# Heavy and light chain mutations at the W44 patch of a UDP binding domain-containing protein

A tryptophan stands out on this target's binding surface: a broad aromatic ring in a strand, beside a helix that offers more greasy side chains. Around this patch lie acidic loops and a few basic residues. The target is a UDP binding domain-containing protein from unclassified Mesorhizobium, and the binder is an antibody Fv. Every structure and every change in binding described here is computed; nothing has been tested at the bench.

Target sequence: MPVVGSRILVMGAAFKENCPDLRNSKVADIVTRLKEYNAGIDIWDPWVDAQECARAFGITSMKDIPDEPYDGVIVAVGHRQFRALGVDGLQALCKTPGVIYDIKGLFRRHVTDGRF

Starting design, the first parent sequence: VH: QVQLQQSDAELVKPGASVKISCKASGYTKPNLGDHWAKQKPEQGLEWIGYIEFVFDTVKYNEKFKGKATLTADKSSSTAYMQLNSLTSEDSAVYFCKRIRIDHWGQGTTLTVSS VL: DIQMTQSPASLSVSVGETVTITCRASENINNHLAWYQQKQGKSPQLLVYAASNLADGVPSRFSGSGSGTQYSLKINSLQSEDFGSYYCQHYGQIPFTFGGGTRLEIK

In silico complex, binder last:
């Protein structure tokens, strides 16, 4: 499944407020990896300062709920509200198919169900 | 079949309030919320605001704060927009749109006549 | 607020022609731009999202392009069903402002 030209939503980047430094490294690694594949990346976390997100990742975070169908969705921070969405809710943000909601699954690429 | 069905056209007097409904049916995925927009004849579209259910927030275009109130009844899959203190400037067609950008209601015509 | 300047306001063209509609944002919108078609008396329908992604079911004669503050919608080989109004909208931050619209009329 090609990532090039994909629209990827990263949900959560709470590396600033209550997130330990190790969590910041994980989000930064994800973003760097996706940029290497020339993916279009949006970050949605209304808790994070958008300018700090831009300094850390080169991407200004969105404060408002995304209003487009993404090819893939990554839940990078386990906010209670994100967990409450469940798989069906995450798929509501996403085109069918291609939901990525496991960080480990992303490192095995956003490619077809069941590969990793 | 996915559908957003809005309430019927309204004819009201200045100073009144109206509540426009937008009922979703045919959706199999959870409702994430709705946007609302206004369109006057021969004019463009104006974004009014959204109500979203991930963080349970309501956001408004500053132009419509105090004019519009967005609510929802999740058990009936219905979103509502109340418009207060109506004037002739509020005469327009009002649309709801599901979050994300894939489905619009058919529109509700509001006429405010003196 | 981000302003969206759409041009032209109207076009009169024939079936088979190629049309380009432009939309300028007052500041960078990071490709968070949608294009809508609206037939008279109907609700808007999504054509393009994220500046260049075609929505499902939209004919390939439609294409979006641009980045930063400058965006375009191109319609190749116009069909009779393509006449109507077109709107851009940014959706990166509130208010999600629409362009002023373009009426596309048959010549």
């Amino acid at each position: 499944m090609p990532v090039v030209g994909s629209r990827i939503l990263v949900m959560g980047a709470a590396f600033k407020e209550n997130c330990p430094d190790l969590r910041n490294s994980k989000v930064a690694d994800i973003v760097t990896r996706l940029k290497e594949y020339n993916a279009g990346i949006d970050i949605w976390d209304p808790w994070v300062d958008a300018q700090e997100c831009a300094r850390a990742f080169g991407i200004t975070s969105m404060k408002d709920i995304p209003d487009e169908p993404y090819d893939g969705v990554i839940v990078a921070v386990g906010h209670r509200q994100f967990r409450a969405l469940g798989v069906d809710g995450l798929q509501a943000l996403c085109k069918t198919p291609g939901v990525i909601y496991d960080i480990k699954g992303l490192f095995r690429r956003h490619v077809t169900d069941g590969r990793f | 079949q996915v559908q957003l069905q809005q309430s019927d056209a309204e004819l009201v007097k200045p100073g009144a309030s109206v509540k426009i409904s937008c009922k979703a049916s045919g959706y199999t995925k959870p409702n994430l919320g709705d946007h609302w927009a206004k369109q006057k004849p021969e004019q463009g579209l104006e974004w009014i605001g959204y109500i979203e259910f991930v963080f349970d927030t309501v956001k408004y275009n500053e132009k419509f704060k105090g004019k519009a109130t967005l609510t929802a009844d999740k058990s009936s899959s219905t979103a509502y927009m109340q418009l207060n203190s109506l004037t002739s400037e509020d005469s327009a067609v009002y649309f709801c749109k599901r979050i994300r950008i894939d489905h619009w209601g058919q529109g509700t015509t509001l006429t405010v006549s003196s | 607020d981000i302003q969206m300047t759409q041009s032209p306001a109207s076009l009169s063209v024939s079936v088979g022609e190629t049309v380009t509609i432009t939309c300028r944002a007052s500041e960078n919108i990071n490709n968070h731009l949608a294009w809508y078609q609206q037939k008279q008396g109907k609700s808007p329908q999504l054509l393009v999202y994220a500046a260049s992604n075609l929505a499902d079911g939209v004919p390939s004669r439609f294409s979006g392009s641009g980045s930063g503050t400058q965006y375009s919608l191109k319609i190749n080989s116009l069909q009779s069903e393509d006449f109507g109004s077109y709107y851009c909208q940014h959706y990166g931050q509130i208010p999600f402002t629409f362009g002023g619209g373009t009426r596309l009329e048959i010549k």

Residues are numbered sequentially along each chain, not by an antibody scheme. The tryptophan is target W44. In the starting model, heavy V54 and F55 cover it along with target F82. Heavy K59 pairs with target D64, heavy K97 with target D67, and light D56 with target K95.

## Step 1: heavy R100→N + light Q93→L

This step combines heavy R100→N in CDR-H3 with light Q93→L in CDR-L3. Computed binding goes down sharply, and the parent sequence is kept. R100 lies along target E68, P69 and L93, and its side chain hydrogen-bonds to the backbone of A92. Q93 has only a marginal contact with D64. The model gives the variant no reliable placement, so its new contacts are unknown. Asparagine's shorter, uncharged side chain may be part of the problem, but the mutations are not separated.

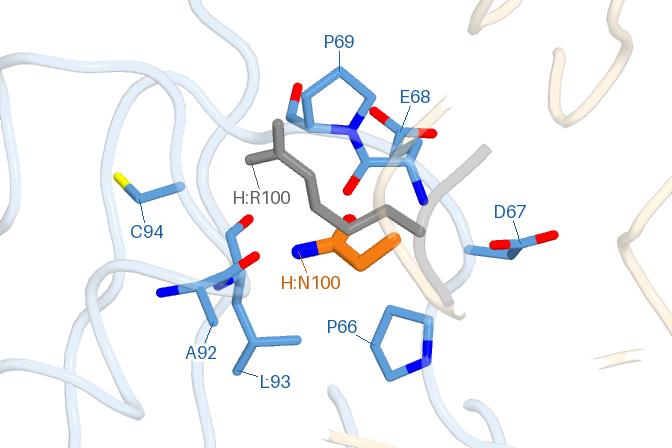
Heavy R100→N laid onto the earlier pose, with the old side chain in gray, the new one in orange and target residues including E68, P69, A92 and L93 in blue. In every panel, a dashed line is a polar contact in that particular model; the text goes by what most predictions agree on, which may be fewer bonds.

## Step 2: heavy I101→M + light H32→R

Heavy I101→M in CDR-H3 joins light H32→R in CDR-L1. Computed binding goes up, and both mutations enter the parent sequence. H32 hydrogen-bonds to target D42 and touches M62. R32 forms a salt bridge with D42, adds a side-chain hydrogen bond to the backbone of T60 and keeps M62. I101 makes only slight contact with D67, whereas M101 packs against D67 and E68 and hydrogen-bonds to D67 through its backbone. Arginine's positive charge probably suits D42, though methionine may contribute too.

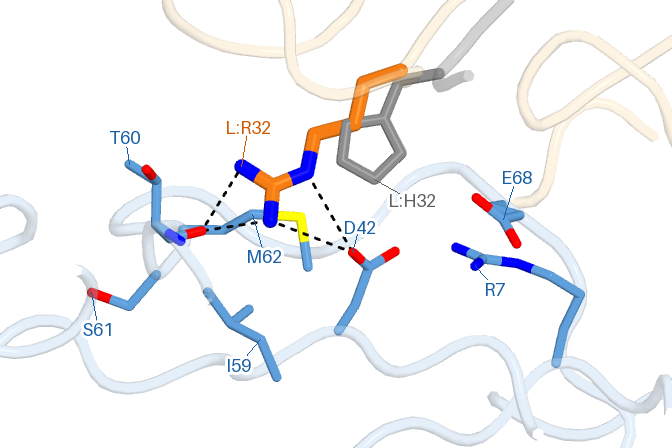
Light H32→R, shown with target residues including D42, T60 and M62.

## Step 3: heavy K29→G + heavy K59→H

Heavy K29→G in CDR-H1 is paired with heavy K59→H in CDR-H2. Computed binding falls a long way, so the parent sequence stands. K29 hydrogen-bonds to T96 and to the backbone of Q91 and C94 on the target, while K59 forms a salt bridge with D64. The variant has no dependable pose to compare. A plausible reason is that glycine has no side chain to replace K29's contacts; the effect of histidine cannot be told apart.

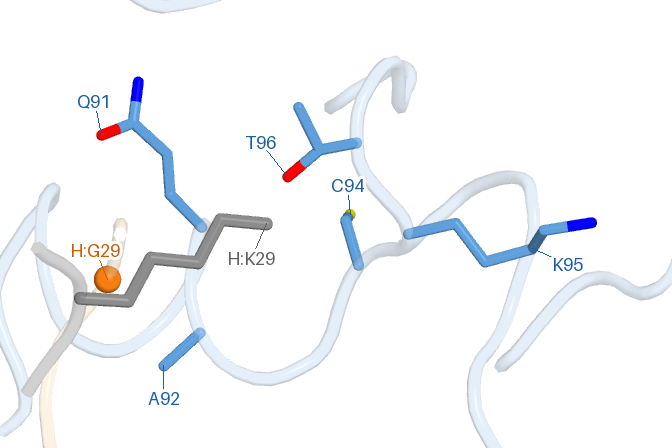
Heavy K29→G laid onto the earlier pose, near target Q91, A92, C94 and T96.

## Step 4: heavy R100→K + light N53→W

With heavy R100→K and light N53→W (CDR-L2), computed binding barely moves, and neither mutation is kept. R100 now hydrogen-bonds to the backbone of target A92 and C94. K100 loses those side-chain bonds but packs against D67, E68 and L93, and the backbone bond to D67 remains. N53 touches only R7; W53 also reaches G5 and S6. The wider tryptophan contact may offset what lysine loses, but the pair does not prove it.

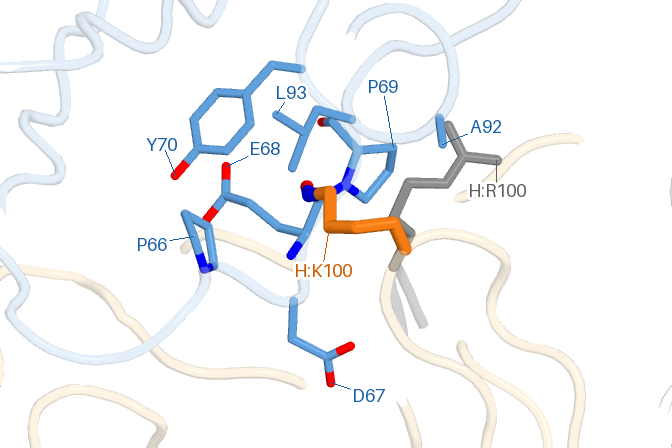
Heavy R100→K, with target residues including D67, E68, A92 and L93.

## Step 5: light N53→R + light I94→A

Light N53→R comes with light I94→A in CDR-L3. Computed binding improves, and both mutations carry forward. R53 keeps the contact with target R7 and adds a side-chain hydrogen bond to the backbone of G5, despite placing like charges close together. A94 makes a backbone hydrogen bond to D64, where I94 has only a glancing contact. Arginine's length may help it reach G5, but the gain belongs to the pair.

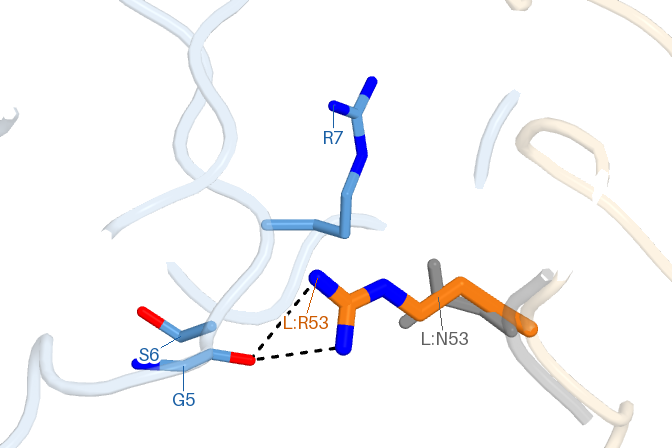
Light N53→R, beside target G5, S6 and R7.

## Step 6: heavy P30→T + heavy I99→V

Heavy P30→T and heavy I99→V leave computed binding essentially level, and the parent sequence does not change. T30 rests on target D88 and G89 just as P30 does, and V99 keeps I99's contact with I65. Both replacements are modest in size, which likely explains why the surface accepts them.

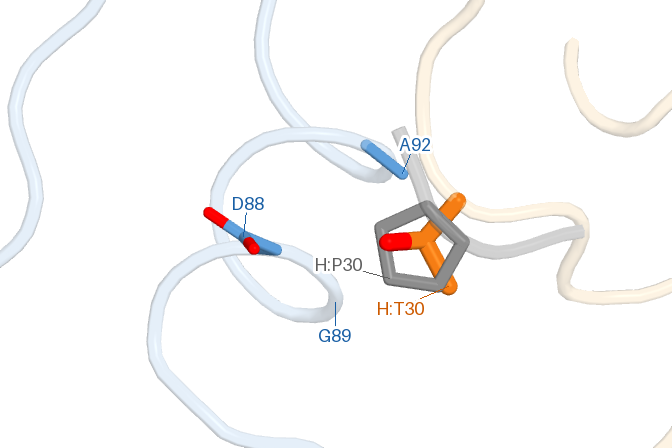
Heavy P30→T, near target D88, G89 and A92.

## Step 7: heavy K29→Y + light R53→Y

Replacing heavy K29 and light R53 with tyrosine, K29→Y + R53→Y, gives no real shift in computed binding; the parent sequence remains. K29 now contacts only target A92, while Y29 covers Q91 and A92 and hydrogen-bonds to T96. Y53 keeps the packing on R7 but loses R53's bond to the backbone of G5. Tyrosine's size and polar hydroxyl may make it a workable stand-in at both positions, although opposing effects could also cancel.

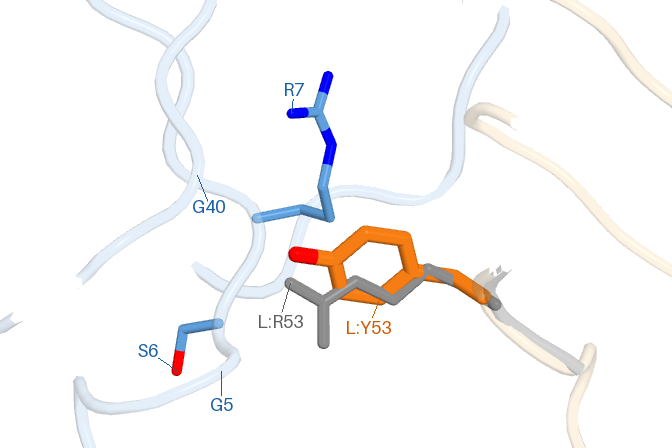
Light R53→Y, with target G5, S6, R7 and G40.

## Step 8: heavy F55→S + light R32→K

Heavy F55→S is tested with light R32→K, and computed binding drops steeply. Neither mutation is retained. F55 covers target W44, P46, Q81 and F82; S55 holds none of them consistently. K32 still pairs with D42 and touches M62, though it loses the bond to the backbone of T60. The loss of a large aromatic side chain from a greasy patch is the likelier cause, but this pair does not isolate it.

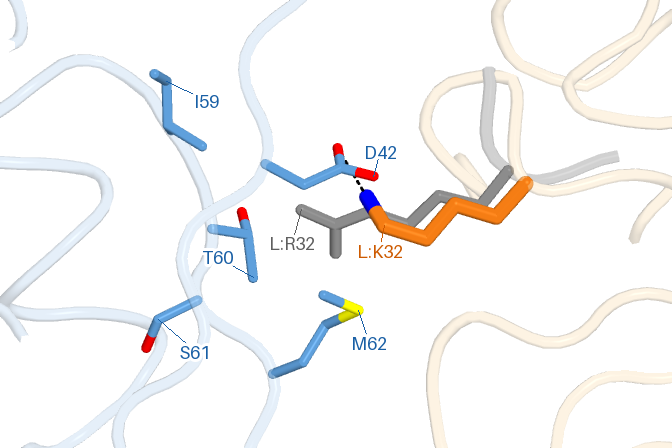
Light R32→K, around target D42, T60 and M62.

## Step 9: light Y49→L + light A50→N

Light Y49→L, in the framework, and light A50→N, in CDR-L2, bring computed binding down, so the parent sequence stays. L49 still packs on target E68 and P69, and N50 still touches R7. The visible losses are nearby: R53's bond to the backbone of G5 and D56's salt bridge with K95. Losing that charge pairing may account for some of the decline.

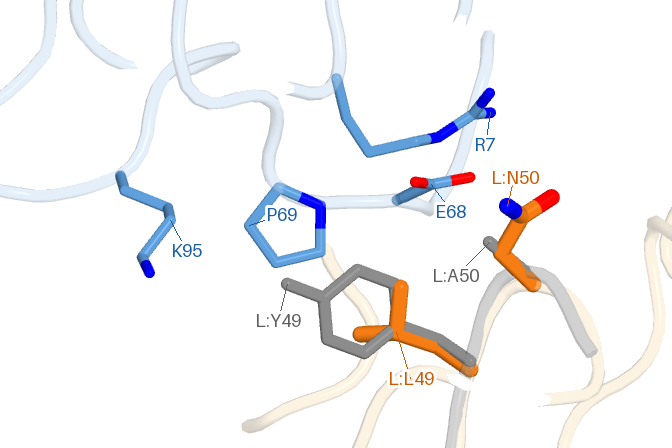
Light Y49→L and A50→N, near target R7, E68, P69 and K95.

## Step 10: heavy L32→M + light A50→Q

For heavy L32→M (CDR-H1) plus light A50→Q, computed binding goes down again, and the parent sequence is unchanged. M32 keeps target A92 and L93 and adds L85, while Q50 adds a hydrogen bond to R7. Heavy P30 loses its packing on G89, but on balance the contacts do not explain the decline.

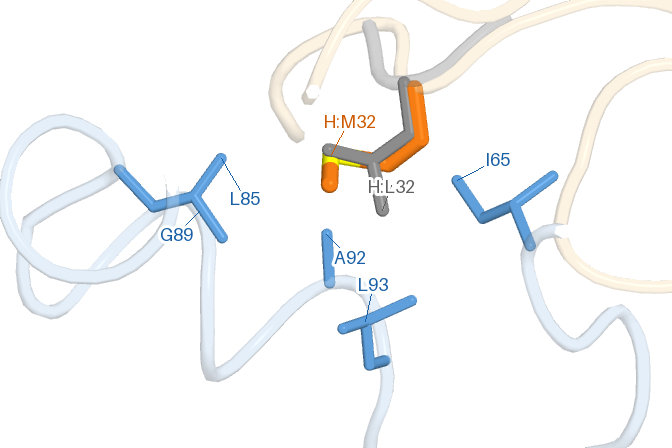
Heavy L32→M, with target residues including L85, A92 and L93.

## Step 11: heavy I99→L + heavy R100→E

The CDR-H3 pair heavy I99→L + R100→E sends computed binding down sharply; the parent sequence holds. The modeled antibody settles in a different pose. L99 leaves target I65 for V87, and E100 contacts Q91, H110, T112 and F116 instead of P69, L93 and the backbone of A92 and C94. Reversing the charge at position 100 may disfavor the original site, with its nearby acidic residues, but I99→L could contribute.

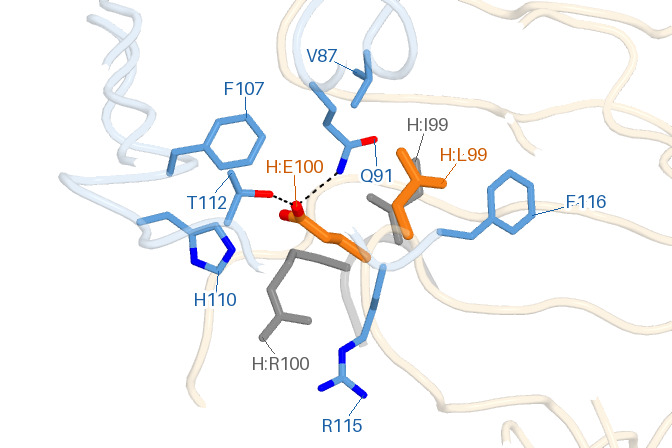
Heavy I99→L and R100→E in the new pose, with the old binder laid onto it and target residues including V87, Q91, H110 and F116.

## Step 12: heavy E52→G + heavy R100→K

Heavy E52→G in CDR-H2 accompanies heavy R100→K. Computed binding declines, and the parent sequence is kept. E52 packs on target I65, a contact G52 cannot hold. K100 retains only a backbone hydrogen bond to D67, without R100's side-chain bonds to the backbone of A92 and C94. Since R100→K was nearly neutral in Step 4 with another partner, the lost E52 side chain may matter here.

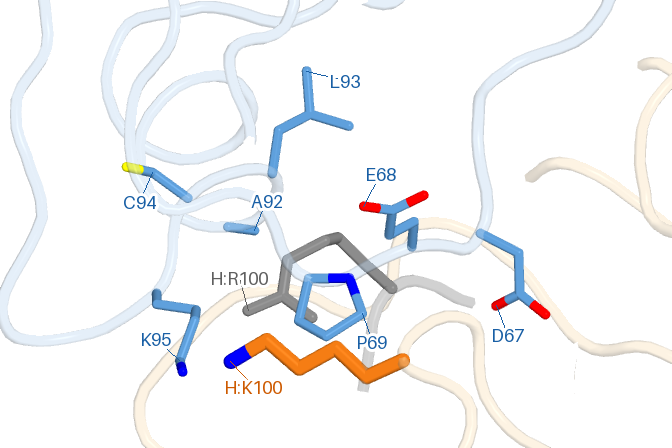
Heavy R100→K, with target residues including D67, A92, L93 and C94.

## Step 13: heavy L32→M + heavy K59→L

Heavy L32→M returns, now with heavy K59→L, and computed binding collapses. The parent sequence stays in place. L32 packs on target A92 and L93, and K59 forms a salt bridge with D64. The variant's pose is too uncertain to read new contacts. Leucine cannot replace lysine's positive charge opposite D64, a likely part of the loss.

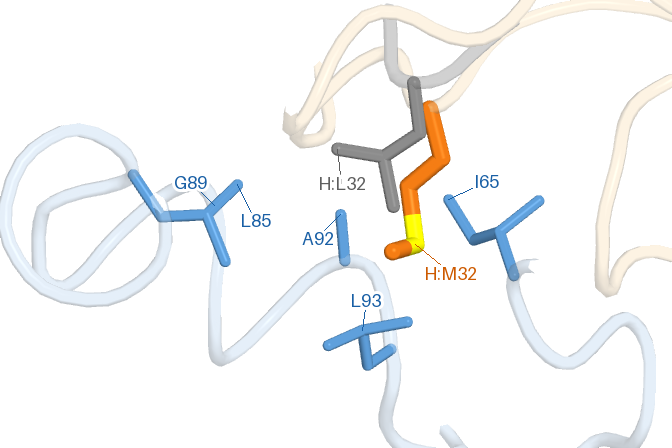
Heavy L32→M laid onto the earlier pose, near target A92 and L93.

## Step 14: heavy L32→I + heavy Y50→S

Heavy L32→I + Y50→S also produces a severe drop in computed binding, leaving the parent sequence as it was. I32 keeps target A92 but exchanges L93 for I65. Y50 packs on D64 and hydrogen-bonds to it; S50 has no lasting contact. Serine is probably too small to fill tyrosine's place, though the isoleucine may also cost something.

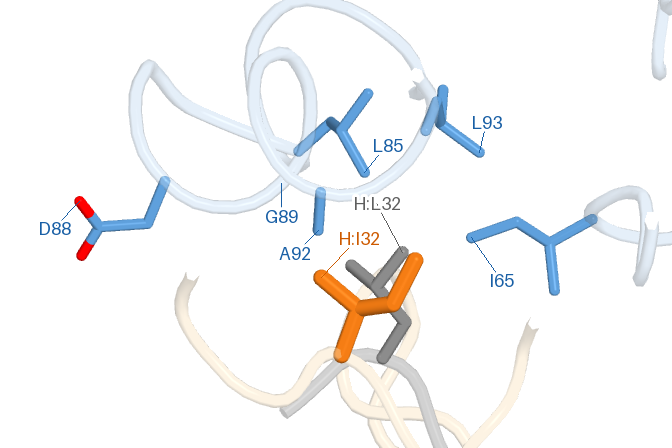
Heavy L32→I, with target residues including I65, A92 and L93.

## Step 15: heavy V54→I + light D56→Y

Heavy V54→I and light D56→Y lower computed binding, and neither is adopted. I54 keeps target W44 and L85 but trades Q81 for I65. D56 forms a salt bridge with K95, while Y56 finds no stable partner. The missing negative charge opposite K95 is a reasonable suspect, yet the two mutations remain unseparated.

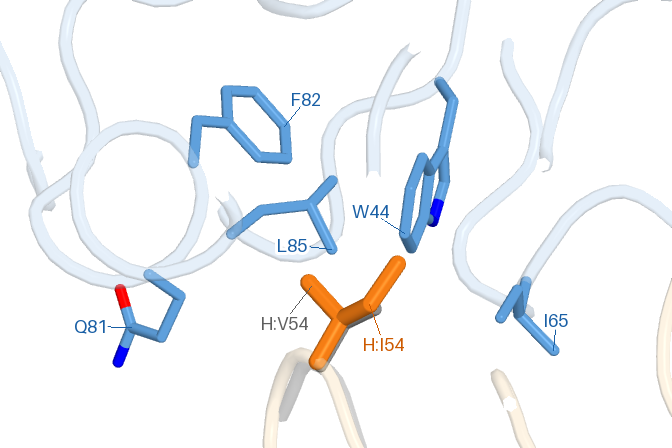
Heavy V54→I, around target W44, I65, Q81 and L85.

## The resulting sequence

The best design is the parent sequence formed at Step 5. It carries heavy I101→M with light H32→R, N53→R and I94→A, and its computed binding is far better than the starting design's. The modeled interface earns moderate confidence.

Final design: VH: QVQLQQSDAELVKPGASVKISCKASGYTKPNLGDHWAKQKPEQGLEWIGYIEFVFDTVKYNEKFKGKATLTADKSSSTAYMQLNSLTSEDSAVYFCKRIRMDHWGQGTTLTVSS VL: DIQMTQSPASLSVSVGETVTITCRASENINNRLAWYQQKQGKSPQLLVYAASRLADGVPSRFSGSGSGTQYSLKINSLQSEDFGSYYCQHYGQAPFTFGGGTRLEIK

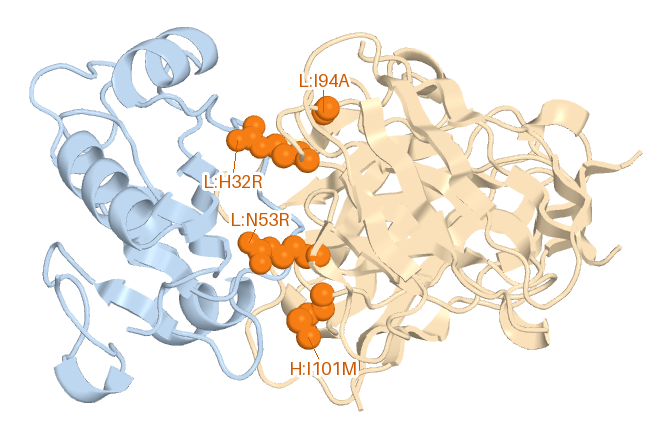
The whole final complex, with the target in pale blue, the binder in pale orange and the side chains that differ from the start as orange spheres.

## What this target wants from a binder

The predictions favor a greasy, aromatic CDR-H2 contact at target W44 and F82, supplied by heavy V54 and F55. Serine at 55 looks risky. Heavy L32 is best left alone: methionine and isoleucine appear only in declining pairs, though never by themselves.

Charge matters around this patch. Heavy K59 suits target D64, and both pairs that replace it fall sharply. Light R32 suits D42, and light D56 suits K95. At heavy 100, arginine is the safest choice; lysine ranges from neutral to worse depending on its partner, while asparagine and glutamate occur in steep losses.

Other positions are more forgiving. Heavy 30 accepts threonine, heavy 99 accepts valine, and heavy 29 appears to accept tyrosine, while glycine there is doubtful. Light 53 seems to need reach more than charge, since tyrosine matches arginine in a paired test. At light 50, small alanine is favored over asparagine or glutamine, again only from pairs. Heavy Y50 and E52 are also worth keeping, as the predictions give no support to serine or glycine in their places.